# Changing a nanobody against a SnoaL-like domain-containing protein

Our target is a SnoaL-like domain-containing protein from Actinomycetospora.

Target sequence: MSSSEAVAVARRLYEGFAARDTAAIGAMLHPEVRVYQAGDLPWAGTYEGPAGVGEFLRALLGHVDPRVEIVDLFAAGDAVVQIGRSRGKALATGRPFDASEVHVLRIRDGLVARFEAFVDVAAFRRALS

Starting nanobody, numbered sequentially along the chain: EVKLVESGGGLVQPGGSLRLSCAASGSSSPLFRMGWYRQTPGKQRDLVADILDDGGTRYGDSVKGRFTISRDNTKNTVYLQMNSLKPEDTAVYYCYGIELLGGAYWGQGTQVTVSS

This is the structural model for those sequences.
Amino acid sequence: MSSSEAVAVARRLYEGFAARDTAAIGAMLHPEVRVYQAGDLPWAGTYEGPAGVGEFLRALLGHVDPRVEIVDLFAAGDAVVQIGRSRGKALATGRPFDASEVHVLRIRDGLVARFEAFVDVAAFRRALS
Amino acid sequence: EVKLVESGGGLVQPGGSLRLSCAASGSSSPLFRMGWYRQTPGKQRDLVADILDDGGTRYGDSVKGRFTISRDNTKNTVYLQMNSLKPEDTAVYYCYGIELLGGAYWGQGTQVTVSS
């Protein structure tokens, strides 16, 4: 798979997420997909398989209503890197957040096999308080 | 629990054809995605083909134009028509199925051997 094809897969994932289109997201998942969210957040940790992605999305969207702004999306070796911002409000408090973020994705067989998220945890924690 | 059962493997000469079937039981609705991976000893599993419940298909590069995947949602069954078979298609073919943001399941595998 070429780097441009891998970036295109990642871009479609973000489009699906922006639309909250669970079928589009699900269609892009490798059966052995793994999600990792770094940081001390209620949706942190490791999630295995398509069911794990469902658990991750439920935990995330159960706490915050984020919109992702992609600043850069590019291939780096066998990874696709997203640099951007996550903006929105915490559901329980109504407080806004605007957090810098980096995602590292790995694409296998044209599907998302790894998704690792690294964010400005303090920005989220201020909103969740 | 969802169970997947493959059938239709066997021995065939180069240039021949086989049709694989995989039936899912234990699910009240069609699986979101069904298909096959294949594996030769000592190698990773490679995508052969898969198909979404709405009919969208994907094929591995080495099988495009030779293999056709289809499904019957009323029987929760997926089919792989394999034409123009080559010795390099020899492998164990594993059926798999995925529920939408849910479980992922694998069959026991069926041997396909392409040899003179």
């Amino acid at each position: 798979m070429s780097s441009s094809e891998a970036v295109a897969v990642a871009r479609r994932l973000y489009e699906g997420f922006a639309a909250r289109d669970t079928a589009a997201i699900g269609a892009m998942l490798h059966p052995e997909v793994r999600v990792y969210q770094a940081g001390d957040l209620p949706w942190a940790g490791t999630y295995e398989g398509p069911a794990g992605v469902g658990e991750f999305l439920r935990a995330l969207l159960g706490h915050v209503d984020p919109r992702v702004e992609i600043v850069d999306l590019f291939a780096a070796g066998d990874a696709v890197v997203q640099i951007g911002r996550s903006r929105g409000k915490a559901l329980a408090t109504g407080r806004p957040f605007d957090a810098s973020e980096v995602h590292v994705l790995r694409i296998r067989d044209g599907l998302v096999a790894r998704f690792e998220a690294f964010v400005d945890v303090a920005a989220f924690r201020r909103a969740l308080s | 629990e969802v169970k997947l059962v493959e059938s239709g493997g066997g021995l065939v000469q180069p240039g021949g054809s086989l049709r694989l079937s995989c039936a899912a039981s234990g699910s009240s609705s069609p699986l979101f995605r069904m298909g096959w991976y294949r594996q030769t000893p000592g190698k990773q599993r490679d995508l052969v083909a898969d198909i979404l419940d709405d009919g969208g298909t994907r094929y591995g590069d080495s099988v495009k134009g030779r293999f056709t995947i289809s499904r019957d949602n009323t029987k929760n069954t997926v089919y792989l028509q394999m034409n123009s078979l080559k010795p390099e298609d020899t492998a164990v073919y594993y059926c798999y199925g995925i529920e939408l943001l849910g479980g992922a399941y694998w069959g026991q595998g069926t041997q396909v051997t392409v040899s003179s």

The structures and outcomes we discuss all come from computer predictions, and none has been measured.

## 1. D53N

We begin in the nanobody's CDR2 with D53N, which is predicted to improve binding. Neither aspartate nor asparagine keeps a consistent contact with the target, so the contacts do not explain the gain, although removing a negative charge could matter at a distance. This variant becomes the incumbent, the design we build on and compare against.

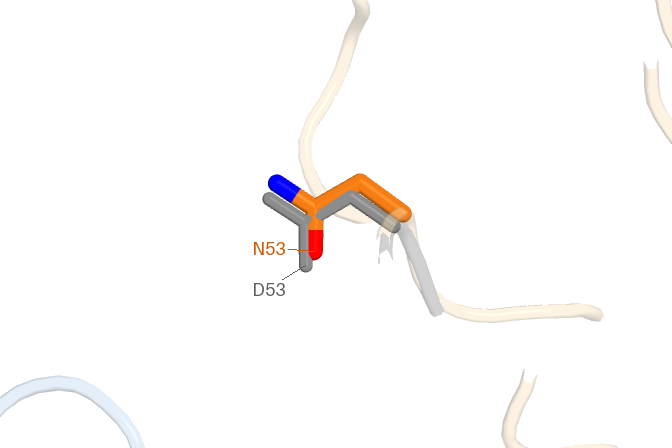
D53N, with the old side chain gray and the new one orange; target residues, blue in close-ups, are too distant to be drawn here. Each close-up shows one of several predicted models, with close polar atoms joined by dashes; the discussion ignores those that don't recur across predictions.

## 2. L101V

In CDR3, L101V is predicted to impair binding severely. The leucine rests against the target's T22, V53 and G54, all in helices, whereas the valine variant cannot be placed reliably on the target. Valine is also hydrophobic, but it is shorter and may not reach across that patch. We keep leucine.

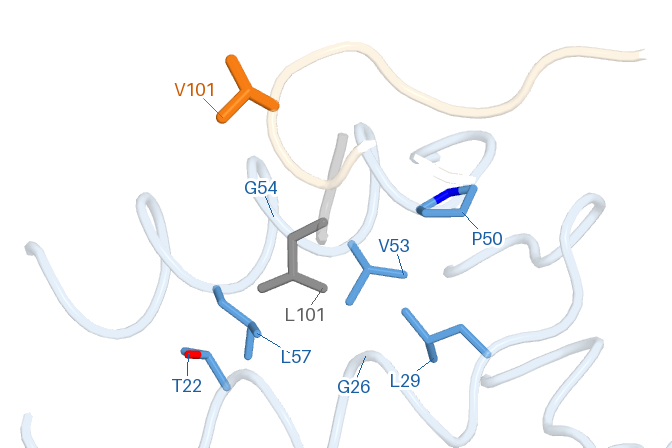
L101V overlaid on the incumbent's pose, with target residues including T22, V53 and G54.

## 3. L101G

Removing the same side chain altogether, with L101G, is predicted to impair binding greatly. Glycine has nothing to replace leucine's packing against target T22, V53 and G54, and it may loosen the loop too. No dependable complex emerges, and the incumbent stands.

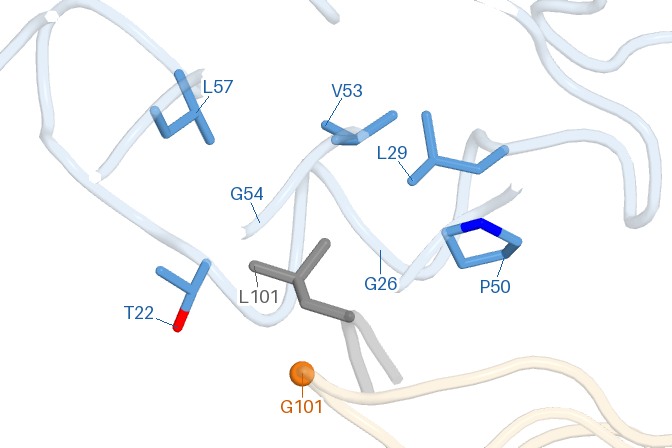
L101G, with target T22, V53, G54 and their neighbors.

## 4. P30R and Y96Q

Now we pair P30R in CDR1 with Y96Q in CDR3, and together they are predicted to improve binding greatly. Position 30 has no lasting contact with the target as either proline or arginine. At position 96, glutamine lies against target P31, as tyrosine does.

The differences appear elsewhere. Binder R33 trades a hydrogen bond to the backbone of target A27 for one to the backbone of G26. Binder R58 moves its hydrogen bond from the backbone of target D109 to that of A27, and framework Q44 gains one to target R108. Perhaps the nanobody settles a little differently, but we cannot assign the gain to either change alone. Both enter the incumbent.

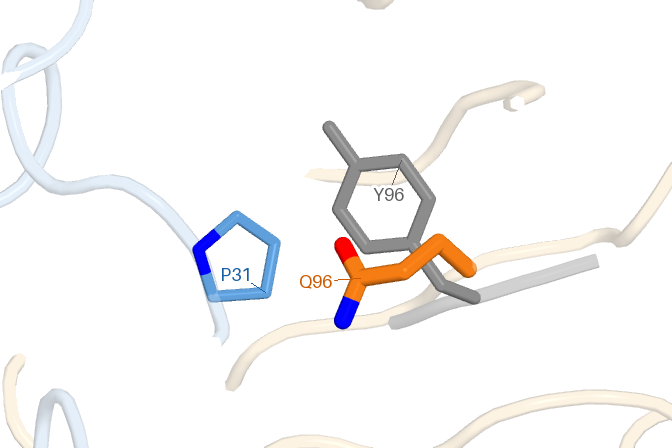
Y96Q beside target P31.

## 5. R33S and G102S

Two serines, from R33S in CDR1 and G102S in CDR3, are predicted to impair binding sharply. In the incumbent, R33 hydrogen-bonds to the backbone of target G26 and L29, while G102 bonds backbone to backbone with target A51. The variant has no trustworthy placement. Serine is probably too short to stand in for arginine, but this pair does not separate the two effects. Neither change stays.

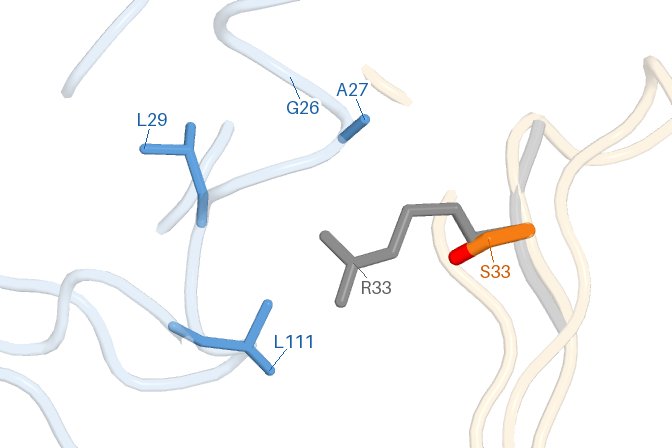
R33S superimposed on the incumbent's pose, with target G26, A27, L29 and L111.

## 6. Q96L

Back in CDR3, Q96L is predicted to improve binding. Both side chains sit against target P31, and leucine's nonpolar surface plausibly suits the proline ring better than glutamine's amide does. The gain comes even though binder R33 stops packing against target A27. Our incumbent now carries D53N, P30R and leucine at 96.

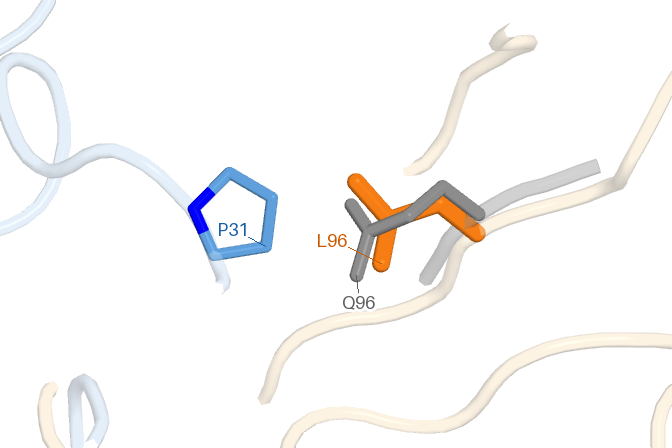
Q96L next to target P31.

## 7. I98Y

An aromatic ring in CDR3, from I98Y, is predicted to impair binding badly. Isoleucine touches two target prolines, P31 and P50. Tyrosine keeps P50, loses P31 and adds hydrogen bonds to the backbone of target G26 and L29, while binder L100 picks up target A23.

Notice that new hydrogen bonds do not guarantee a gain. These go to residues that binder R33 already engages, and they may be poor compensation for the lost packing. We retain isoleucine.

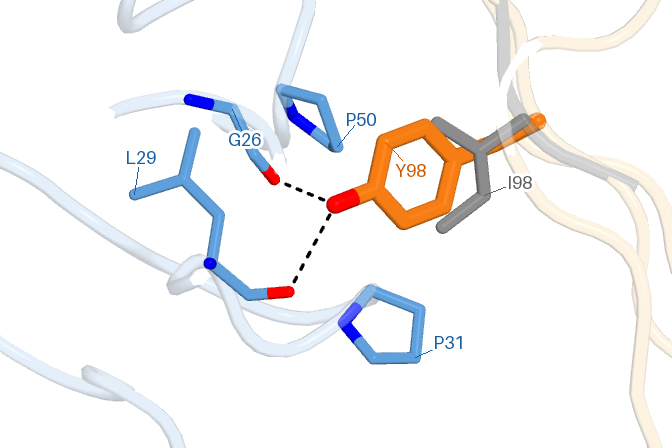
I98Y among target G26, L29, P31 and P50.

## 8. L96R

With L96R we put a charge into CDR3, and it is predicted to impair binding severely. Leucine covers target P31, but with arginine the arrangement of the complex becomes uncertain. A long, charged side chain is probably hard to accommodate against that nonpolar ring. The incumbent is unchanged.

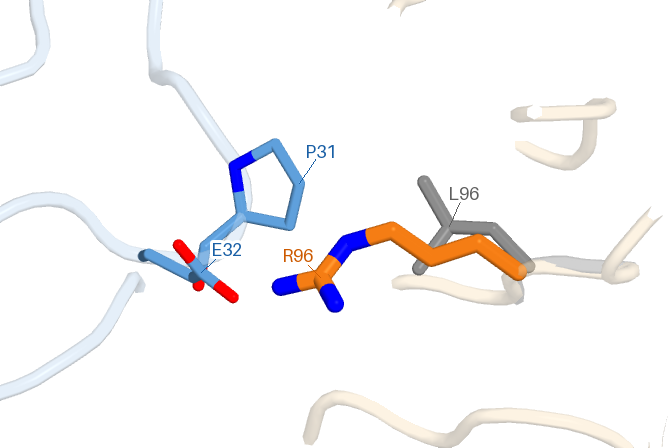
L96R overlaid on the incumbent's pose, near target P31 and E32.

## 9. L101A

The CDR3 change L101A is predicted to impair binding by a wide margin. Where leucine spans target T22, V53 and G54, alanine only grazes A51. Binder L100 gains contact with target A23, but that apparently cannot make up for shrinking leucine to a methyl group. We set the variant aside.

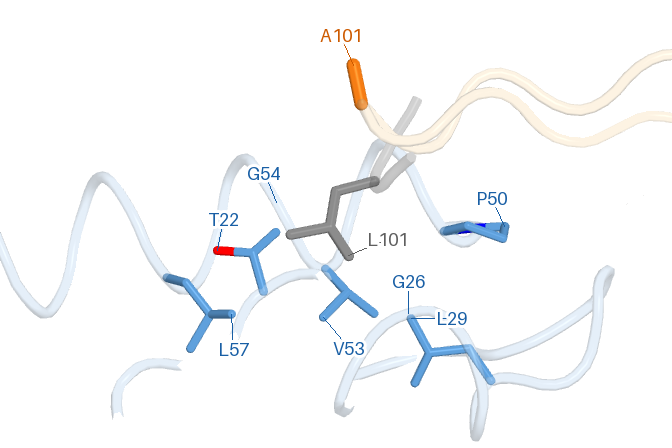
L101A, with target residues including T22, P50, V53 and G54.

## 10. L100V

Next door in CDR3, L100V is predicted to impair binding strongly. Leucine merely brushes target T22, A23 and G26, while valine makes a firmer contact with T22, so the contacts do not account for such a loss. Branching close to the backbone might disturb the loop, though that is conjecture. L100 stays.

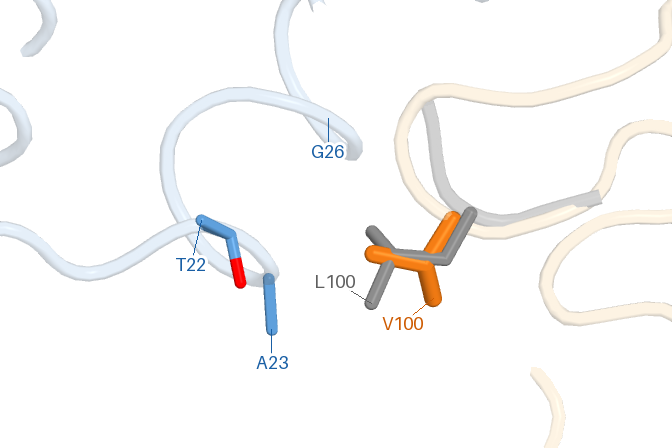
L100V alongside target T22, A23 and G26.

## 11. G102L

Giving this CDR3 glycine a side chain, with G102L, is predicted to impair binding. The backbone hydrogen bond to target A51 disappears, and leucine makes only glancing contact with P50, A51 and the target's own R58. Binder L101 loses target G54, while binder L100 gains target A23. This suggests that the added bulk shifts the loop. We keep glycine.

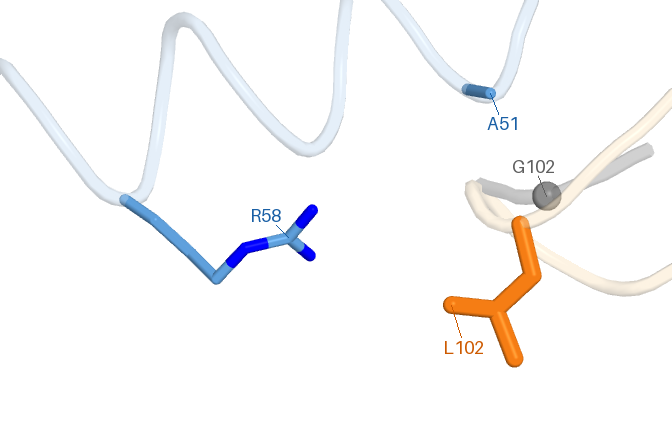
G102L with the target's A51 and R58.

## 12. G102W and A104L

Together, G102W and A104L enlarge two CDR3 residues and are predicted to impair binding drastically. The incumbent has G102 bonded to the backbone of target A51 and A104 tucked against target P50. The variant finds no convincing fit. Crowding is a reasonable guess, although we cannot say how much each change contributes. Neither is carried forward.

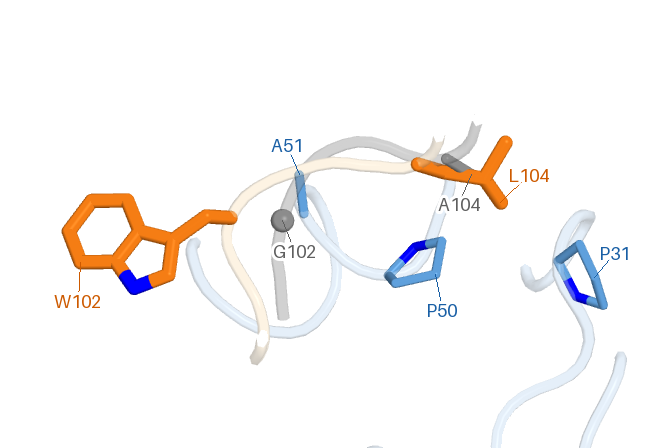
G102W and A104L, with target P31, P50 and A51.

## 13. L96F and L100F

Here two CDR3 leucines become aromatic, through L96F and L100F, and the pair is predicted to impair binding heavily. F96 still meets target P31, and F100 turns leucine's light touch into packing against target T22 and A23. Binder L101, however, loses target V53. The larger rings may push L101 out of place, but their effects are not isolated. The incumbent keeps both leucines.

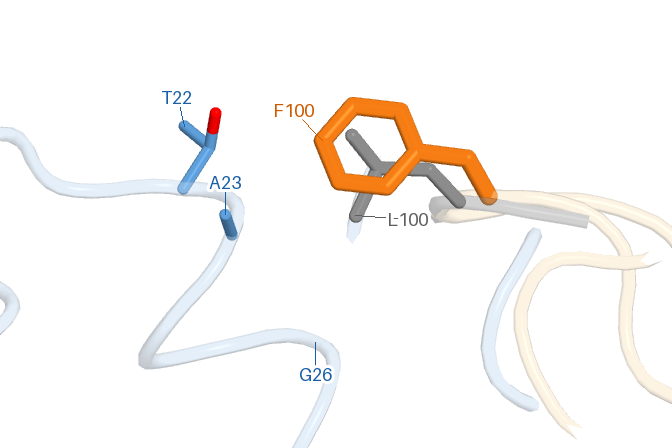
L100F beside target T22, A23 and G26.

## 14. L101Q

A polar change in CDR3, L101Q, is predicted to impair binding greatly. Leucine's contacts with target T22, V53 and G54 vanish, and glutamine forms no stable ones of its own. Since glutamine has ample length, we can infer that the site needs nonpolar character and shape as well as reach. Leucine remains.

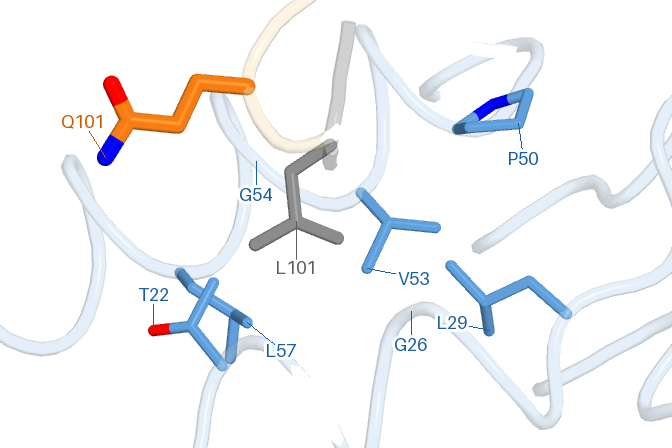
L101Q, with target residues including T22, V53, G54 and L57.

## 15. G102S

On its own, G102S in CDR3 is predicted to impair binding. Serine gives up the backbone hydrogen bond to target A51 and only skims P50 and A51. Just as with G102L, binder L101 loses target G54 and binder L100 gains target A23. Even a small side chain seems to disturb this loop, perhaps because it needs a backbone shape or a close approach that glycine allows. The incumbent holds.

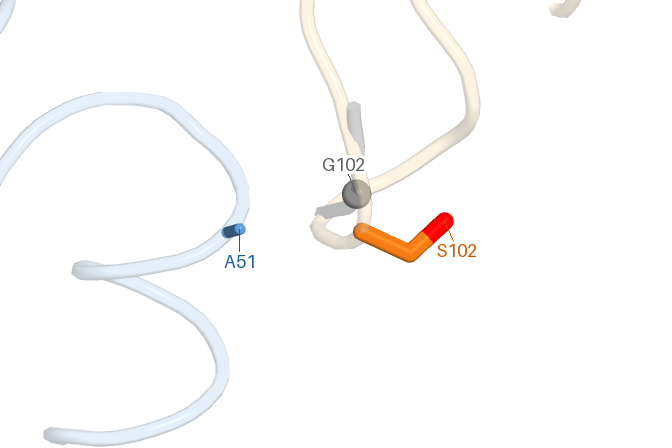
G102S next to target A51.

## 16. R58T

Turning to the binder's CDR2, we find that R58T is predicted to impair binding. Arginine hydrogen-bonds to the backbone of target A27 and leans on target L111. Threonine sustains neither contact, presumably because it is too short. We stay with arginine.

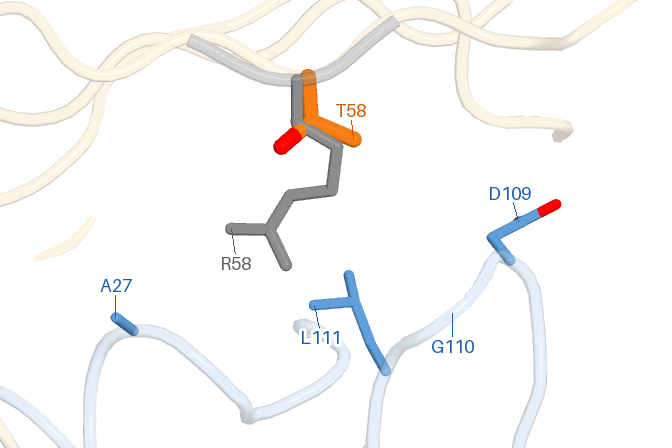
Binder R58T, with target A27, D109, G110 and L111.

## 17. R58A and L96M

Combining R58A in CDR2 with L96M in CDR3 is predicted to impair binding. Alanine loses arginine's contacts with target A27 and L111, while methionine preserves the contact with target P31. The resemblance to R58T points toward the missing arginine, but we never see methionine's effect alone. Both changes are dropped.

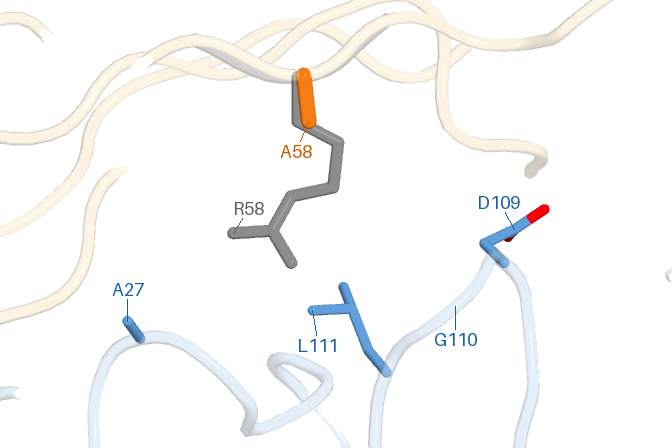
Binder R58A, shown with target A27, D109, G110 and L111.

## 18. R33Y

In CDR1, R33Y is predicted to impair binding severely. Arginine donates hydrogen bonds to the backbone of target G26 and L29, and with tyrosine no reliable complex is modelled. A rigid ring with one hydroxyl probably cannot reproduce what arginine's flexible chain and guanidinium group do. The incumbent stands.

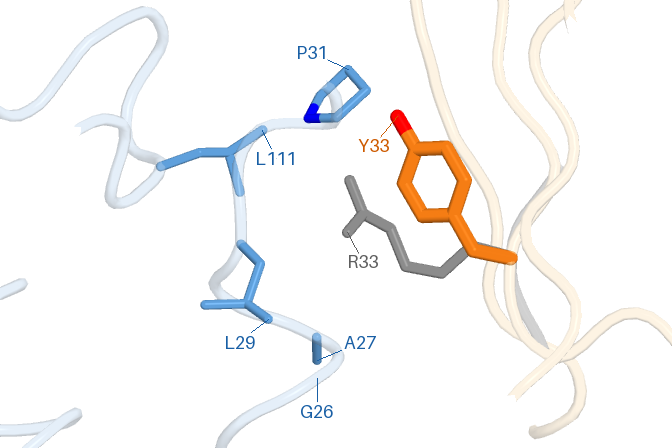
R33Y superimposed on the incumbent's pose, with target G26, A27, L29, P31 and L111.

## The resulting design and what this target wants

The best design overall is variant 6. It differs from the start by P30R, D53N and Y96L, which together are predicted to improve binding greatly, and its interface is modelled with confidence.

Final sequence: EVKLVESGGGLVQPGGSLRLSCAASGSSSRLFRMGWYRQTPGKQRDLVADILNDGGTRYGDSVKGRFTISRDNTKNTVYLQMNSLKPEDTAVYYCLGIELLGGAYWGQGTQVTVSS

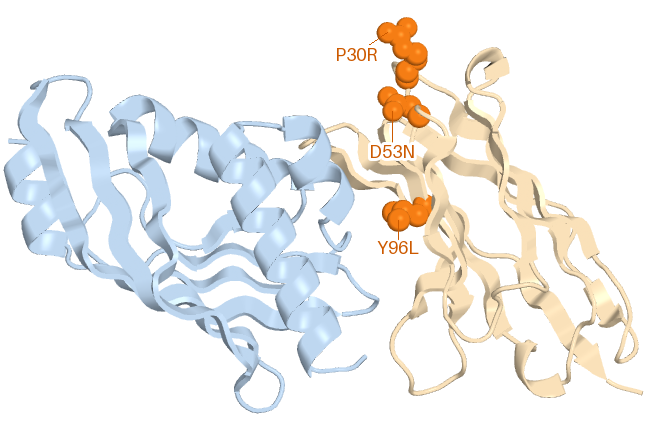
The whole final complex, with the target pale blue, the binder pale orange and the side chains that differ from the start as orange spheres.

The predictions favor a CDR3 with nonpolar side chains of closely matched size. L96 and I98 meet target P31, I98 and A104 meet target P50, and L101 reaches target T22, V53 and G54. Leucine is preferred at 101 over every shorter or polar replacement tried, and at 100 over valine. Glycine is favored at 102, where the backbone bonds to target A51.

Outside CDR3, they favor arginines at binder positions 33 and 58, which reach the target backbone at G26, A27 and L29. The binder's F32, Y37, Q44, L47, L52 and W106 also contact the target, but no variant tests them. N53 is favored without any steady contact, while the contribution of R30 remains unresolved.

What the predictions discourage is replacing the arginine at 33 or 58, shortening L101 or making it polar, adding a side chain at 102, and placing arginine at 96 or tyrosine at 98. On this surface, they favor preserving close packing and existing backbone hydrogen bonds over adding contacts at their expense.